Mutating a nanobody against molybdopterin adenylyltransferase

The target is a bacterial molybdopterin adenylyltransferase, an enzyme of molybdenum cofactor biosynthesis. The site is a mostly helical surface with neighboring loops, and it mixes charged and nonpolar side chains.

Target sequence: MLRVGILTVSDRATAGVYEDRGGPAVRDFCEANLADHAGGWEPHSRVVPDEPPQIREAVLDLINEGCRLIIATGGTGPTARDVTPEAILPLLDKELPGFAEKMRADAWDEVPTAILARQACGVRGNALILTLPGSPKAIPQCLGAVWGAVPHCLKLIADNRPADV

Starting nanobody: QVQLVESGGGSVQAGGSLRLSCAASGSSFIIIRMGWYRQAPGKQRELVAAIIGYSTKQYADFVKGRFTISRDNAKNTVYLQMNSLKPEDTAVYYCKAYVLLLPGPLRLAKYWGQGTQVTVSS

Predicted starting complex, target first:
């Protein structure tokens, strides 16, 4: 059983002003690309505001729930309220900057504004943490760009111990 | 709605090449995954190759190195270049696409092509 944490970072979705479209897009991507995963998979979802303490708490809660892959969407742009990278980077045991580099490089030809994204990606314990832009269209583009590395990374870190809470 | 149109199947001698095409058309959608499955008589349908997003490629072990999948993003078309074909590659080849339908709530939809016969004679 692969548990996938799906974290939406959005002030507007948290306030109920706006329907979360990022979380469902991540779930649908996983359904398409984990359908044949041995042992199956299941989503664990959270919606939090653009606040670093709540982002960090949600990530740690998802790790404690046994999530091995955590995909956070939203808060990766350049505005004052975009704080997801600053919240996530301190949690990482090892940063894997190649994920974000590939996401931006692949998106550039179709979406030139991709270079404005500040995704933080890396590992904590046996969990791979990927951050993505909040746009529903960007989610399959970014995940698709790096998906070739995701199963292998999860295999490599499987025996790492979850970090203490 | 999304429609998949396949082409490029046919008969070839062992060692030959074929190029399959699958064009996706319809109103507003985002392709999450698109690729090829095959089914030989009496066997289950099996993955041959897929593209995830724009560029991540996945191949079944039995075709790695002989087949190449590619995508023309402007045409929403996926190609399977099949080289060094063997009689064991004889099957009906199906295109499959996973898409998110727009507008409104994003909803995953799955589509199959009609299938195209590939026959490789010794």
């Amino acid at each position: 059983m692969l548990r996938v944490g799906i974290l939406t970072v959005s002030d507007r979705a948290t306030a109920g002003v706006y329907e979360d479209r990022g979380g469902p897009a991540v779930r649908d991507f996983c359904e398409a690309n984990l359908a044949d995963h041995a042992g199956g998979w299941e989503p664990h979802s959270r919606v939090v505001p653009d606040e670093p303490p709540q982002i960090r708490e949600a990530v740690l809660d998802l790790i404690n729930e046994g999530c091995r892959l955590i995909i956070a969407t939203g808060g990766t742009g350049p505005t004052a309220r975009d704080v997801t990278p600053e919240a996530i980077l301190p949690l990482l045991d090892k940063e894997l900057p190649g994920f974000a580099e590939k996401m931006r490089a692949d998106a550039w030809d179709e979406v030139p504004t991709a270079i404005l994204a500040r995704q933080a990606c890396g590992v904590r314990g046996n969990a791979l943490i990927l951050t993505l832009p909040g746009s529903p269209k960007a989610i399959p583009q970014c995940l698709g760009a790096v998906w070739g590395a995701v199963p292998h990374c999860l295999k490599l870190i499987a025996d790492n111990r979850p970090a203490d809470v | 709605q999304v429609q998949l149109v396949e082409s490029g199947g046919g008969s070839v001698q062992a060692g030959g090449s074929l190029r399959l095409s699958c064009a996706a058309s319809g109103s507003s959608f985002i392709i999450i995954r698109m690729g090829w499955y095959r089914q030989a008589p009496g066997k289950q349908r099996e993955l041959v190759a897929a593209i995830i997003g724009y560029s991540t490629k996945q191949y079944a072990d039995f075709v790695k190195g002989r087949f190449t999948i590619s995508r023309d993003n402007a045409k929403n078309t996926v190609y399977l270049q099949m080289n060094s074909l063997k009689p064991e590659d004889t099957a009906v080849y199906y295109c499959k696409a996973y898409v998110l339908l727009l507008p409104g709530p994003l909803r995953l939809a799955k589509y199959w092509g009609q299938g195209t016969q590939v026959t490789v004679s010794s």

All structures and binding effects here are computed, and none has been tested experimentally. Each mutant changes one nanobody residue and is compared with the reference, the best design so far. Residues are numbered sequentially along each chain rather than by an antibody scheme.

The Thr56 to Phe mutant looks like a worse binder than the starting reference in the model. In CDR2, Thr56 hydrogen-bonds to the backbone of the target's Gly144 and Ala145 and rests against Trp147. Phenylalanine is bulkier and lacks the hydroxyl, and the mutant cannot be placed reliably.

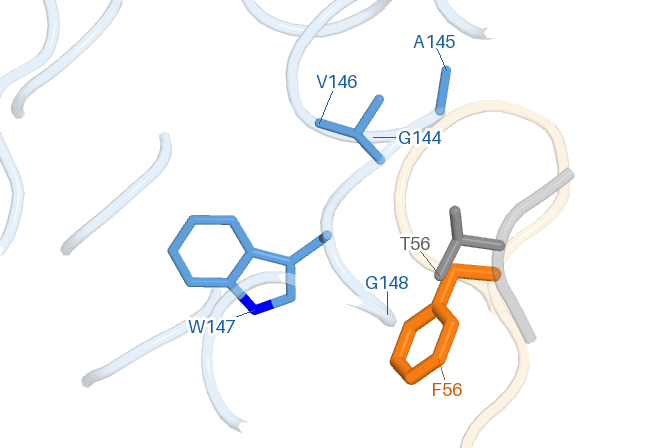
Thr56 to Phe near target Gly144, Ala145 and Trp147, with the old side chain gray, the new one orange and target residues blue. These views use one predicted model apiece and draw its polar contacts as dashes; only those that persist from model to model count as bonds in the text.

For Leu100 to Gln, in CDR3, the model expects binding to rise. Leucine only leans on the target's Asp28, whereas glutamine keeps that contact and adds a hydrogen bond. An amide probably suits the carboxylate better, even though the binder's Thr56 loses its bond to target Ala145. This mutant becomes the reference.

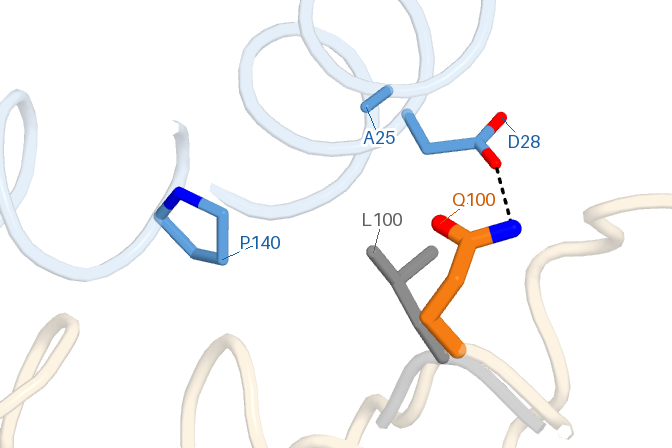
Leu100 to Gln beside target Ala25, Asp28 and Pro140.

Our model suggests that Gly53 to Ser hinders recognition of the target. This CDR2 glycine only grazes the target's Pro140 and Gly144. Serine gains a hydrogen bond to the Pro140 backbone, but the binder's Tyr54 loses its packing on target Gln141, and Gln100 lets go of target Asp28. Making room for a side chain may shift the whole binder.

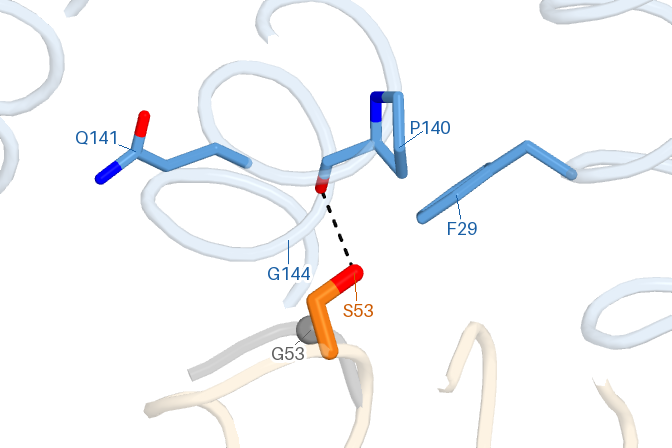
Gly53 to Ser among target Phe29, Pro140, Gln141 and Gly144.

Against this target, the Pro103 to Gly mutant is predicted to be a better binder than the reference. Neither residue keeps a steady hold on the target, so contacts do not explain the gain, though glycine may let CDR3 settle more comfortably. The mutation is carried forward.

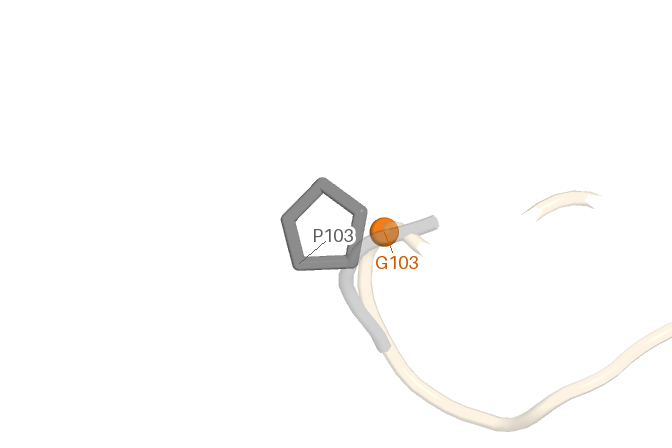
Pro103 to Gly, with no target residue close enough to draw.

The short version for Ser55 to His: likely no change in predicted binding. Both residues hydrogen-bond from CDR2 to the target's Asp106, and histidine also packs against it. The binder's Ile52, Tyr54 and Thr56 pick up contacts too, without a net benefit, so the reference keeps serine.

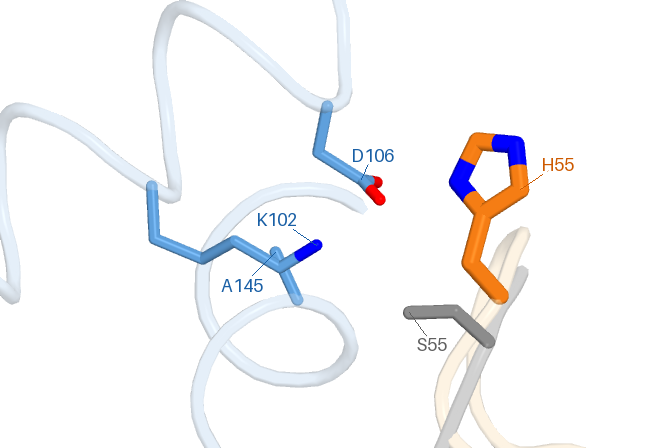
Ser55 to His near target Lys102, Asp106 and Ala145.

With Ile32 changed to Arg, the modeled complex appears far less stable than the reference. Ile32, in CDR1, lies against the target's Phe29. A long, charged side chain probably fits poorly in that nonpolar contact, and no dependable binding arrangement emerges.

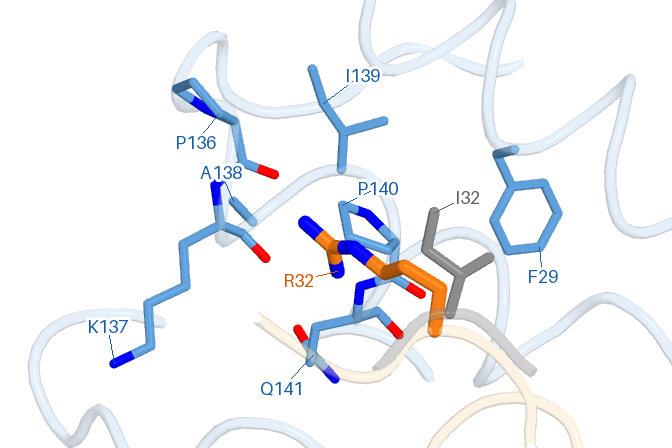
Ile32 to Arg, laid onto the earlier design's pose, near target Phe29, Pro136 and Pro140.

The Thr56 to Asp mutant looks like a far worse binder in the model, which cannot settle on its position. In the reference, threonine bonds to the backbone of target Gly144 and touches Trp147. Aspartate brings a charge and loses the methyl group. Together with the phenylalanine result, this suggests a need for a small, neutral hydrogen-bonding residue.

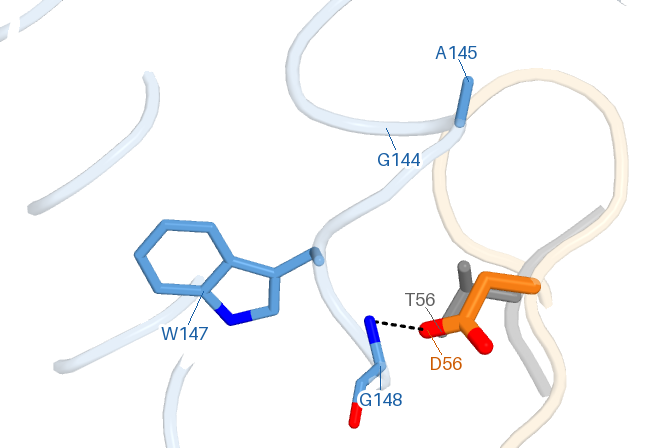
Thr56 to Asp near target Gly144, Ala145 and Trp147.

For Leu108 to Asp, the model expects binding to fall sharply. This CDR3 leucine lies across the target's Asp28 and Glu31, and its backbone bonds to Asp28. A carboxylate here would presumably repel both acids, and the mutant finds no convincing fit.

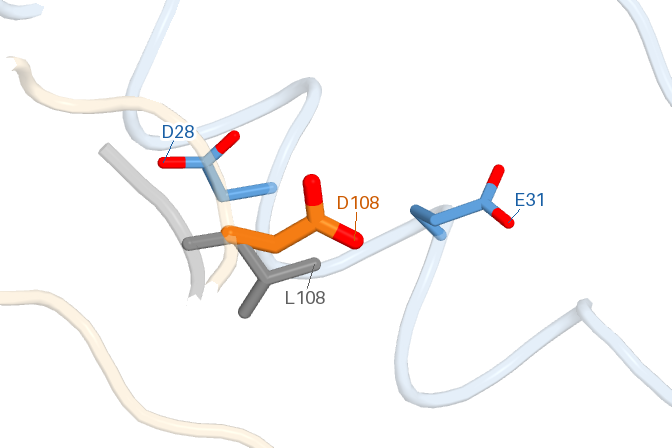
Leu108 to Asp beside target Asp28 and Glu31.

Our model suggests that Ile30 to Lys greatly hinders recognition. In CDR1, isoleucine packs against the target's Lys137, while the new lysine merely brushes Glu110, Lys137, Pro140 and Gln141. Lost packing and neighboring positive charges could both contribute.

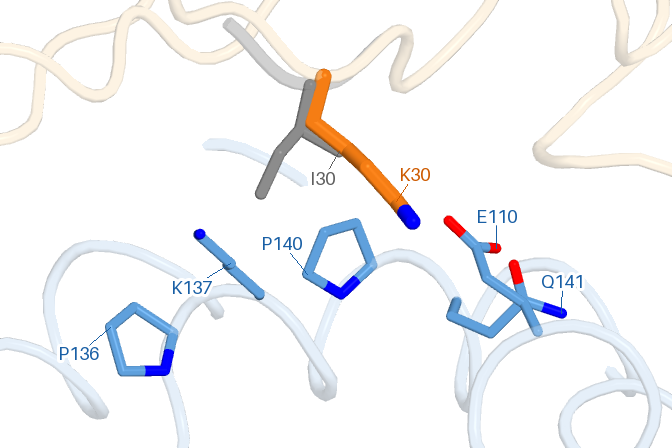
Ile30 to Lys among target Glu110, Lys137, Pro140 and Gln141.

The Ile32 to Thr mutant is predicted to bind the target far worse than the reference, and its placement is uncertain. Threonine is branched like isoleucine but offers the target's Phe29 less nonpolar surface. Since arginine also fares badly, hydrophobic character is the likely requirement.

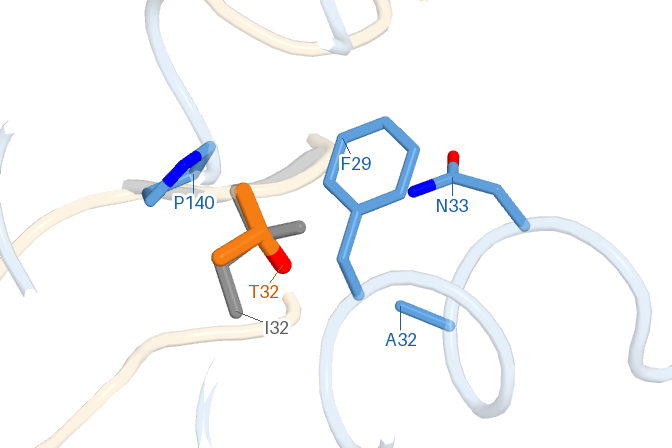
Ile32 to Thr near target Phe29, Ala32, Asn33 and Pro140.

In short, for Ile52 to Ser, much worse binding is expected. From CDR2, Ile52 reaches the target's Phe29, Asn33 and Trp147. Serine is probably too small and polar to fill the space by those aromatic rings, and the model yields no trustworthy complex.

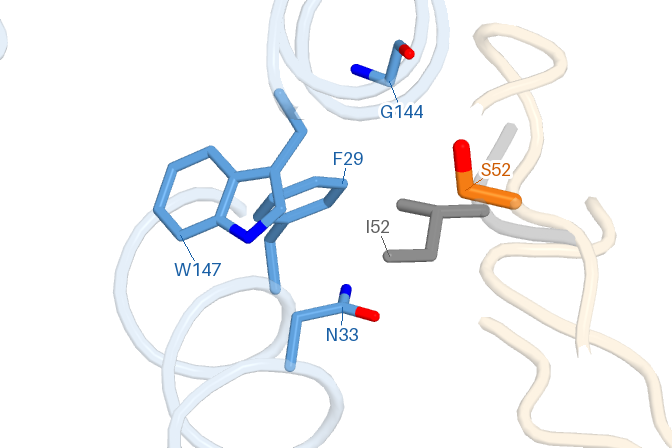
Ile52 to Ser, laid onto the earlier design's pose, near target Phe29, Asn33 and Trp147.

Carrying Ser55 to Phe, the predicted complex appears less stable than the reference. Phenylalanine packs on the target's Asp106 but cannot hydrogen-bond to it. Histidine keeps that bond and is tolerated, so the missing polar group seems a likelier cause than the ring.

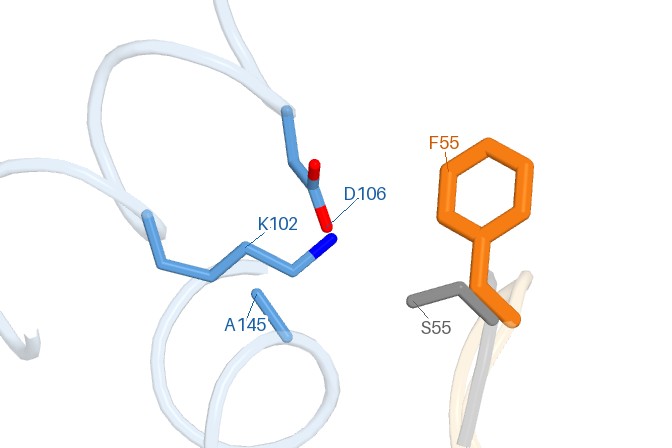
Ser55 to Phe near target Lys102, Asp106 and Ala145.

The Tyr54 to Arg mutant looks like a better binder in the model. Tyrosine at this CDR2 position simply rests on the target's Gln141. Arginine hydrogen-bonds to Gln141, forms salt bridges with Asp106 and Glu110, and packs along these residues and Ala107. Its reach and positive charge seem well matched to this acidic patch, and the mutant becomes the reference.

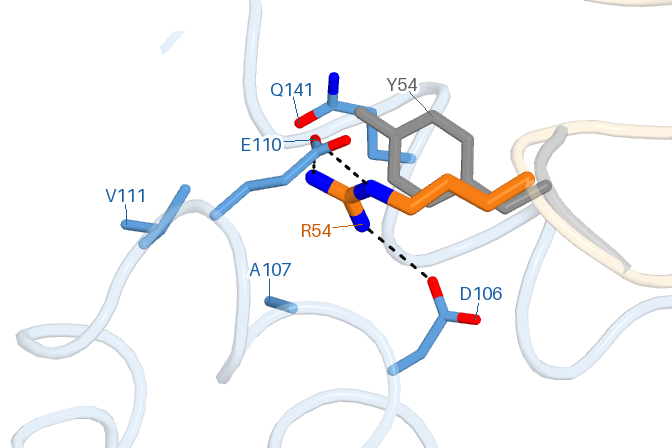
Tyr54 to Arg among target Asp106, Ala107, Glu110 and Gln141.

For Arg54 to Ser, the model expects binding to fall. Serine makes no lasting target contact, giving up the salt bridges and the bond to Gln141, which supports the value of a long cation here. The backbones of the binder's Leu102 and Gly104 also lose their bonds to target Arg21. Arginine stays.

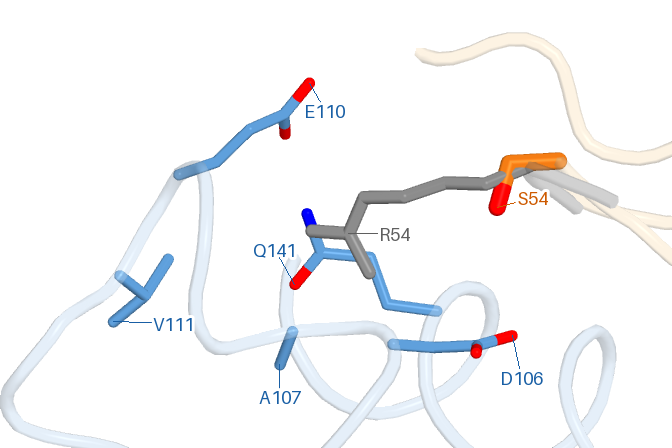
Arg54 to Ser among target Asp106, Ala107, Glu110 and Gln141.

Our model suggests that Arg33 to Ser severely hinders recognition. The binder's Arg33, in CDR1, hydrogen-bonds to the target's Asn33. Serine may be too short to span that gap, although with no reliable structure for the mutant, the cause remains uncertain.

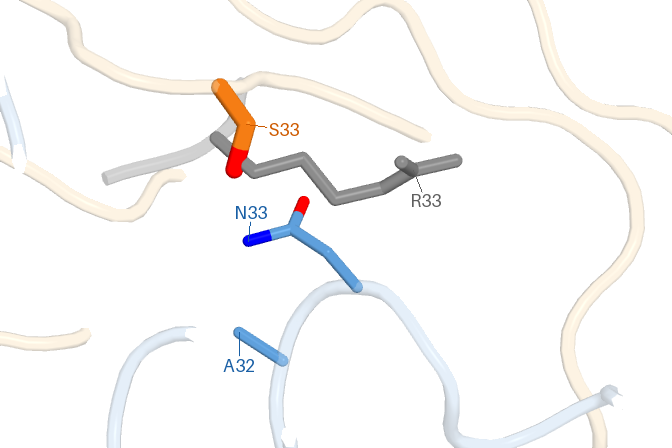
Arg33 to Ser near target Ala32 and Asn33.

Against this target, the Gly104 to His mutant is predicted to bind better than the reference. Glycine in CDR3 bonds to the target's Arg21 through its backbone, while histidine both hydrogen-bonds to Arg21 and packs against it. The binder's Gly103 gains a backbone bond to Arg21 too, and Leu102 meets target Lys137. This closer fit apparently outweighs Arg54's lost packing on target Glu110, and the mutant becomes the reference.

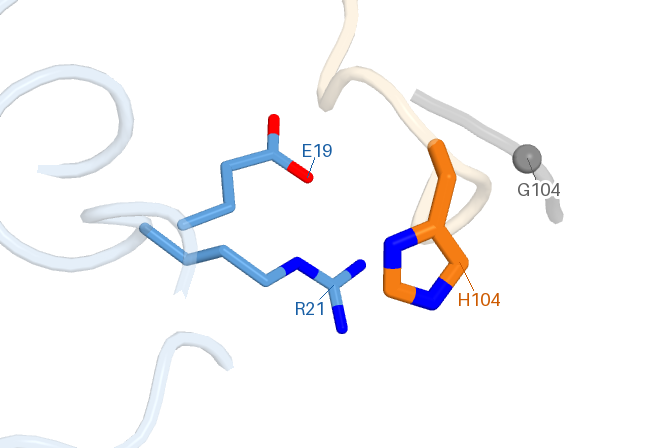
Gly104 to His near target Glu19 and Arg21.

The short version for Leu106 to Lys: far worse predicted binding. This CDR3 leucine sits against the target's Arg21, Ala25 and Pro136, whereas lysine holds no steady contact. The binder's Gln100 loses target Asp28 and Leu102 loses its bond to Arg21, although Arg54 regains its packing on target Glu110. The leucine probably anchors the loop in a spot unsuited to positive charge.

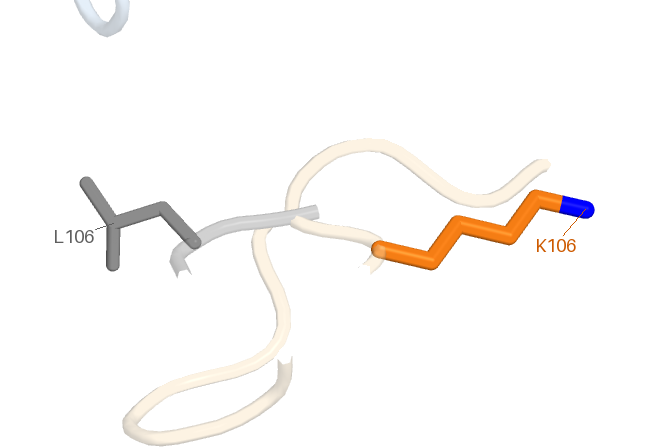
Leu106 to Lys, with the old binder laid onto the new pose and no target residue close enough to draw.

Carrying Pro105 to Arg, the modeled complex appears less stable than the reference. This CDR3 proline hardly reaches the target's Glu19. Arginine forms a salt bridge with it, and the binder's Lys110 gains another with target Glu31. However, the binder's Leu102 and His104 lose their bonds to target Arg21, and Leu102 leaves target Lys137. Proline may hold the loop in a shape worth more than the new charge pairs.

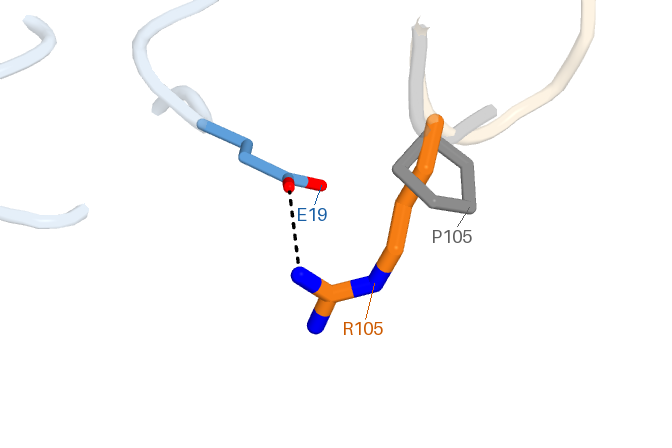
Pro105 to Arg beside target Glu19.

The best design combines Tyr54 to Arg, Leu100 to Gln, Pro103 to Gly and Gly104 to His. It is predicted to bind far better than the starting nanobody, with a confidently modeled interface.

Final nanobody: QVQLVESGGGSVQAGGSLRLSCAASGSSFIIIRMGWYRQAPGKQRELVAAIIGRSTKQYADFVKGRFTISRDNAKNTVYLQMNSLKPEDTAVYYCKAYVQLLGHPLRLAKYWGQGTQVTVSS

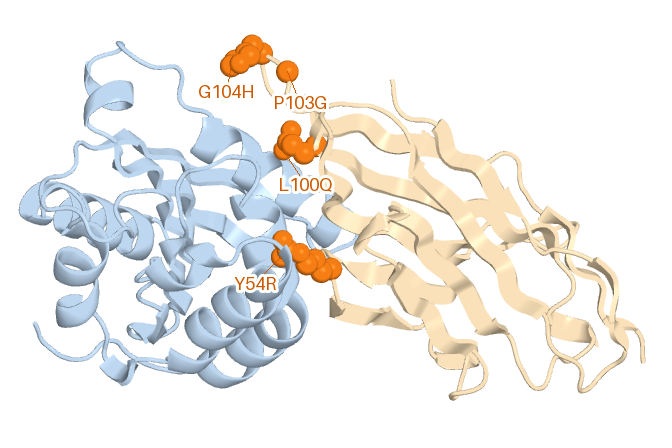
The whole final complex, with the target pale blue, the binder pale orange and side chains that differ from the start as orange spheres.

For this target, the predictions favor nonpolar anchors surrounded by well-placed polar groups. The binder's Ile32 and Ile52 cover the target's Phe29, with Ile52 also reaching Trp147. Ile30 packs on the target's Lys137 and Pro140, Leu106 on its Arg21, Ala25 and Pro136, and Leu108 on its Asp28 and Glu31.

Around these anchors, the model prefers a long cation at binder position 54 for the target's Asp106 and Glu110, a hydrogen-bond donor at 55 for Asp106, and threonine at 56 for the Gly144 backbone. It also favors Arg33 for the target's Asn33, Gln100 for its Asp28 and His104 for its Arg21, with glycine at binder positions 53 and 103 and proline at 105.

The predictions argue against charged or small polar replacements for the anchors, bulk or charge at binder position 56, and shortening Arg33 or Arg54 to serine. They also discourage adding a hydrogen bond or salt bridge at the cost of the existing hold on the target's Arg21 or Asp28.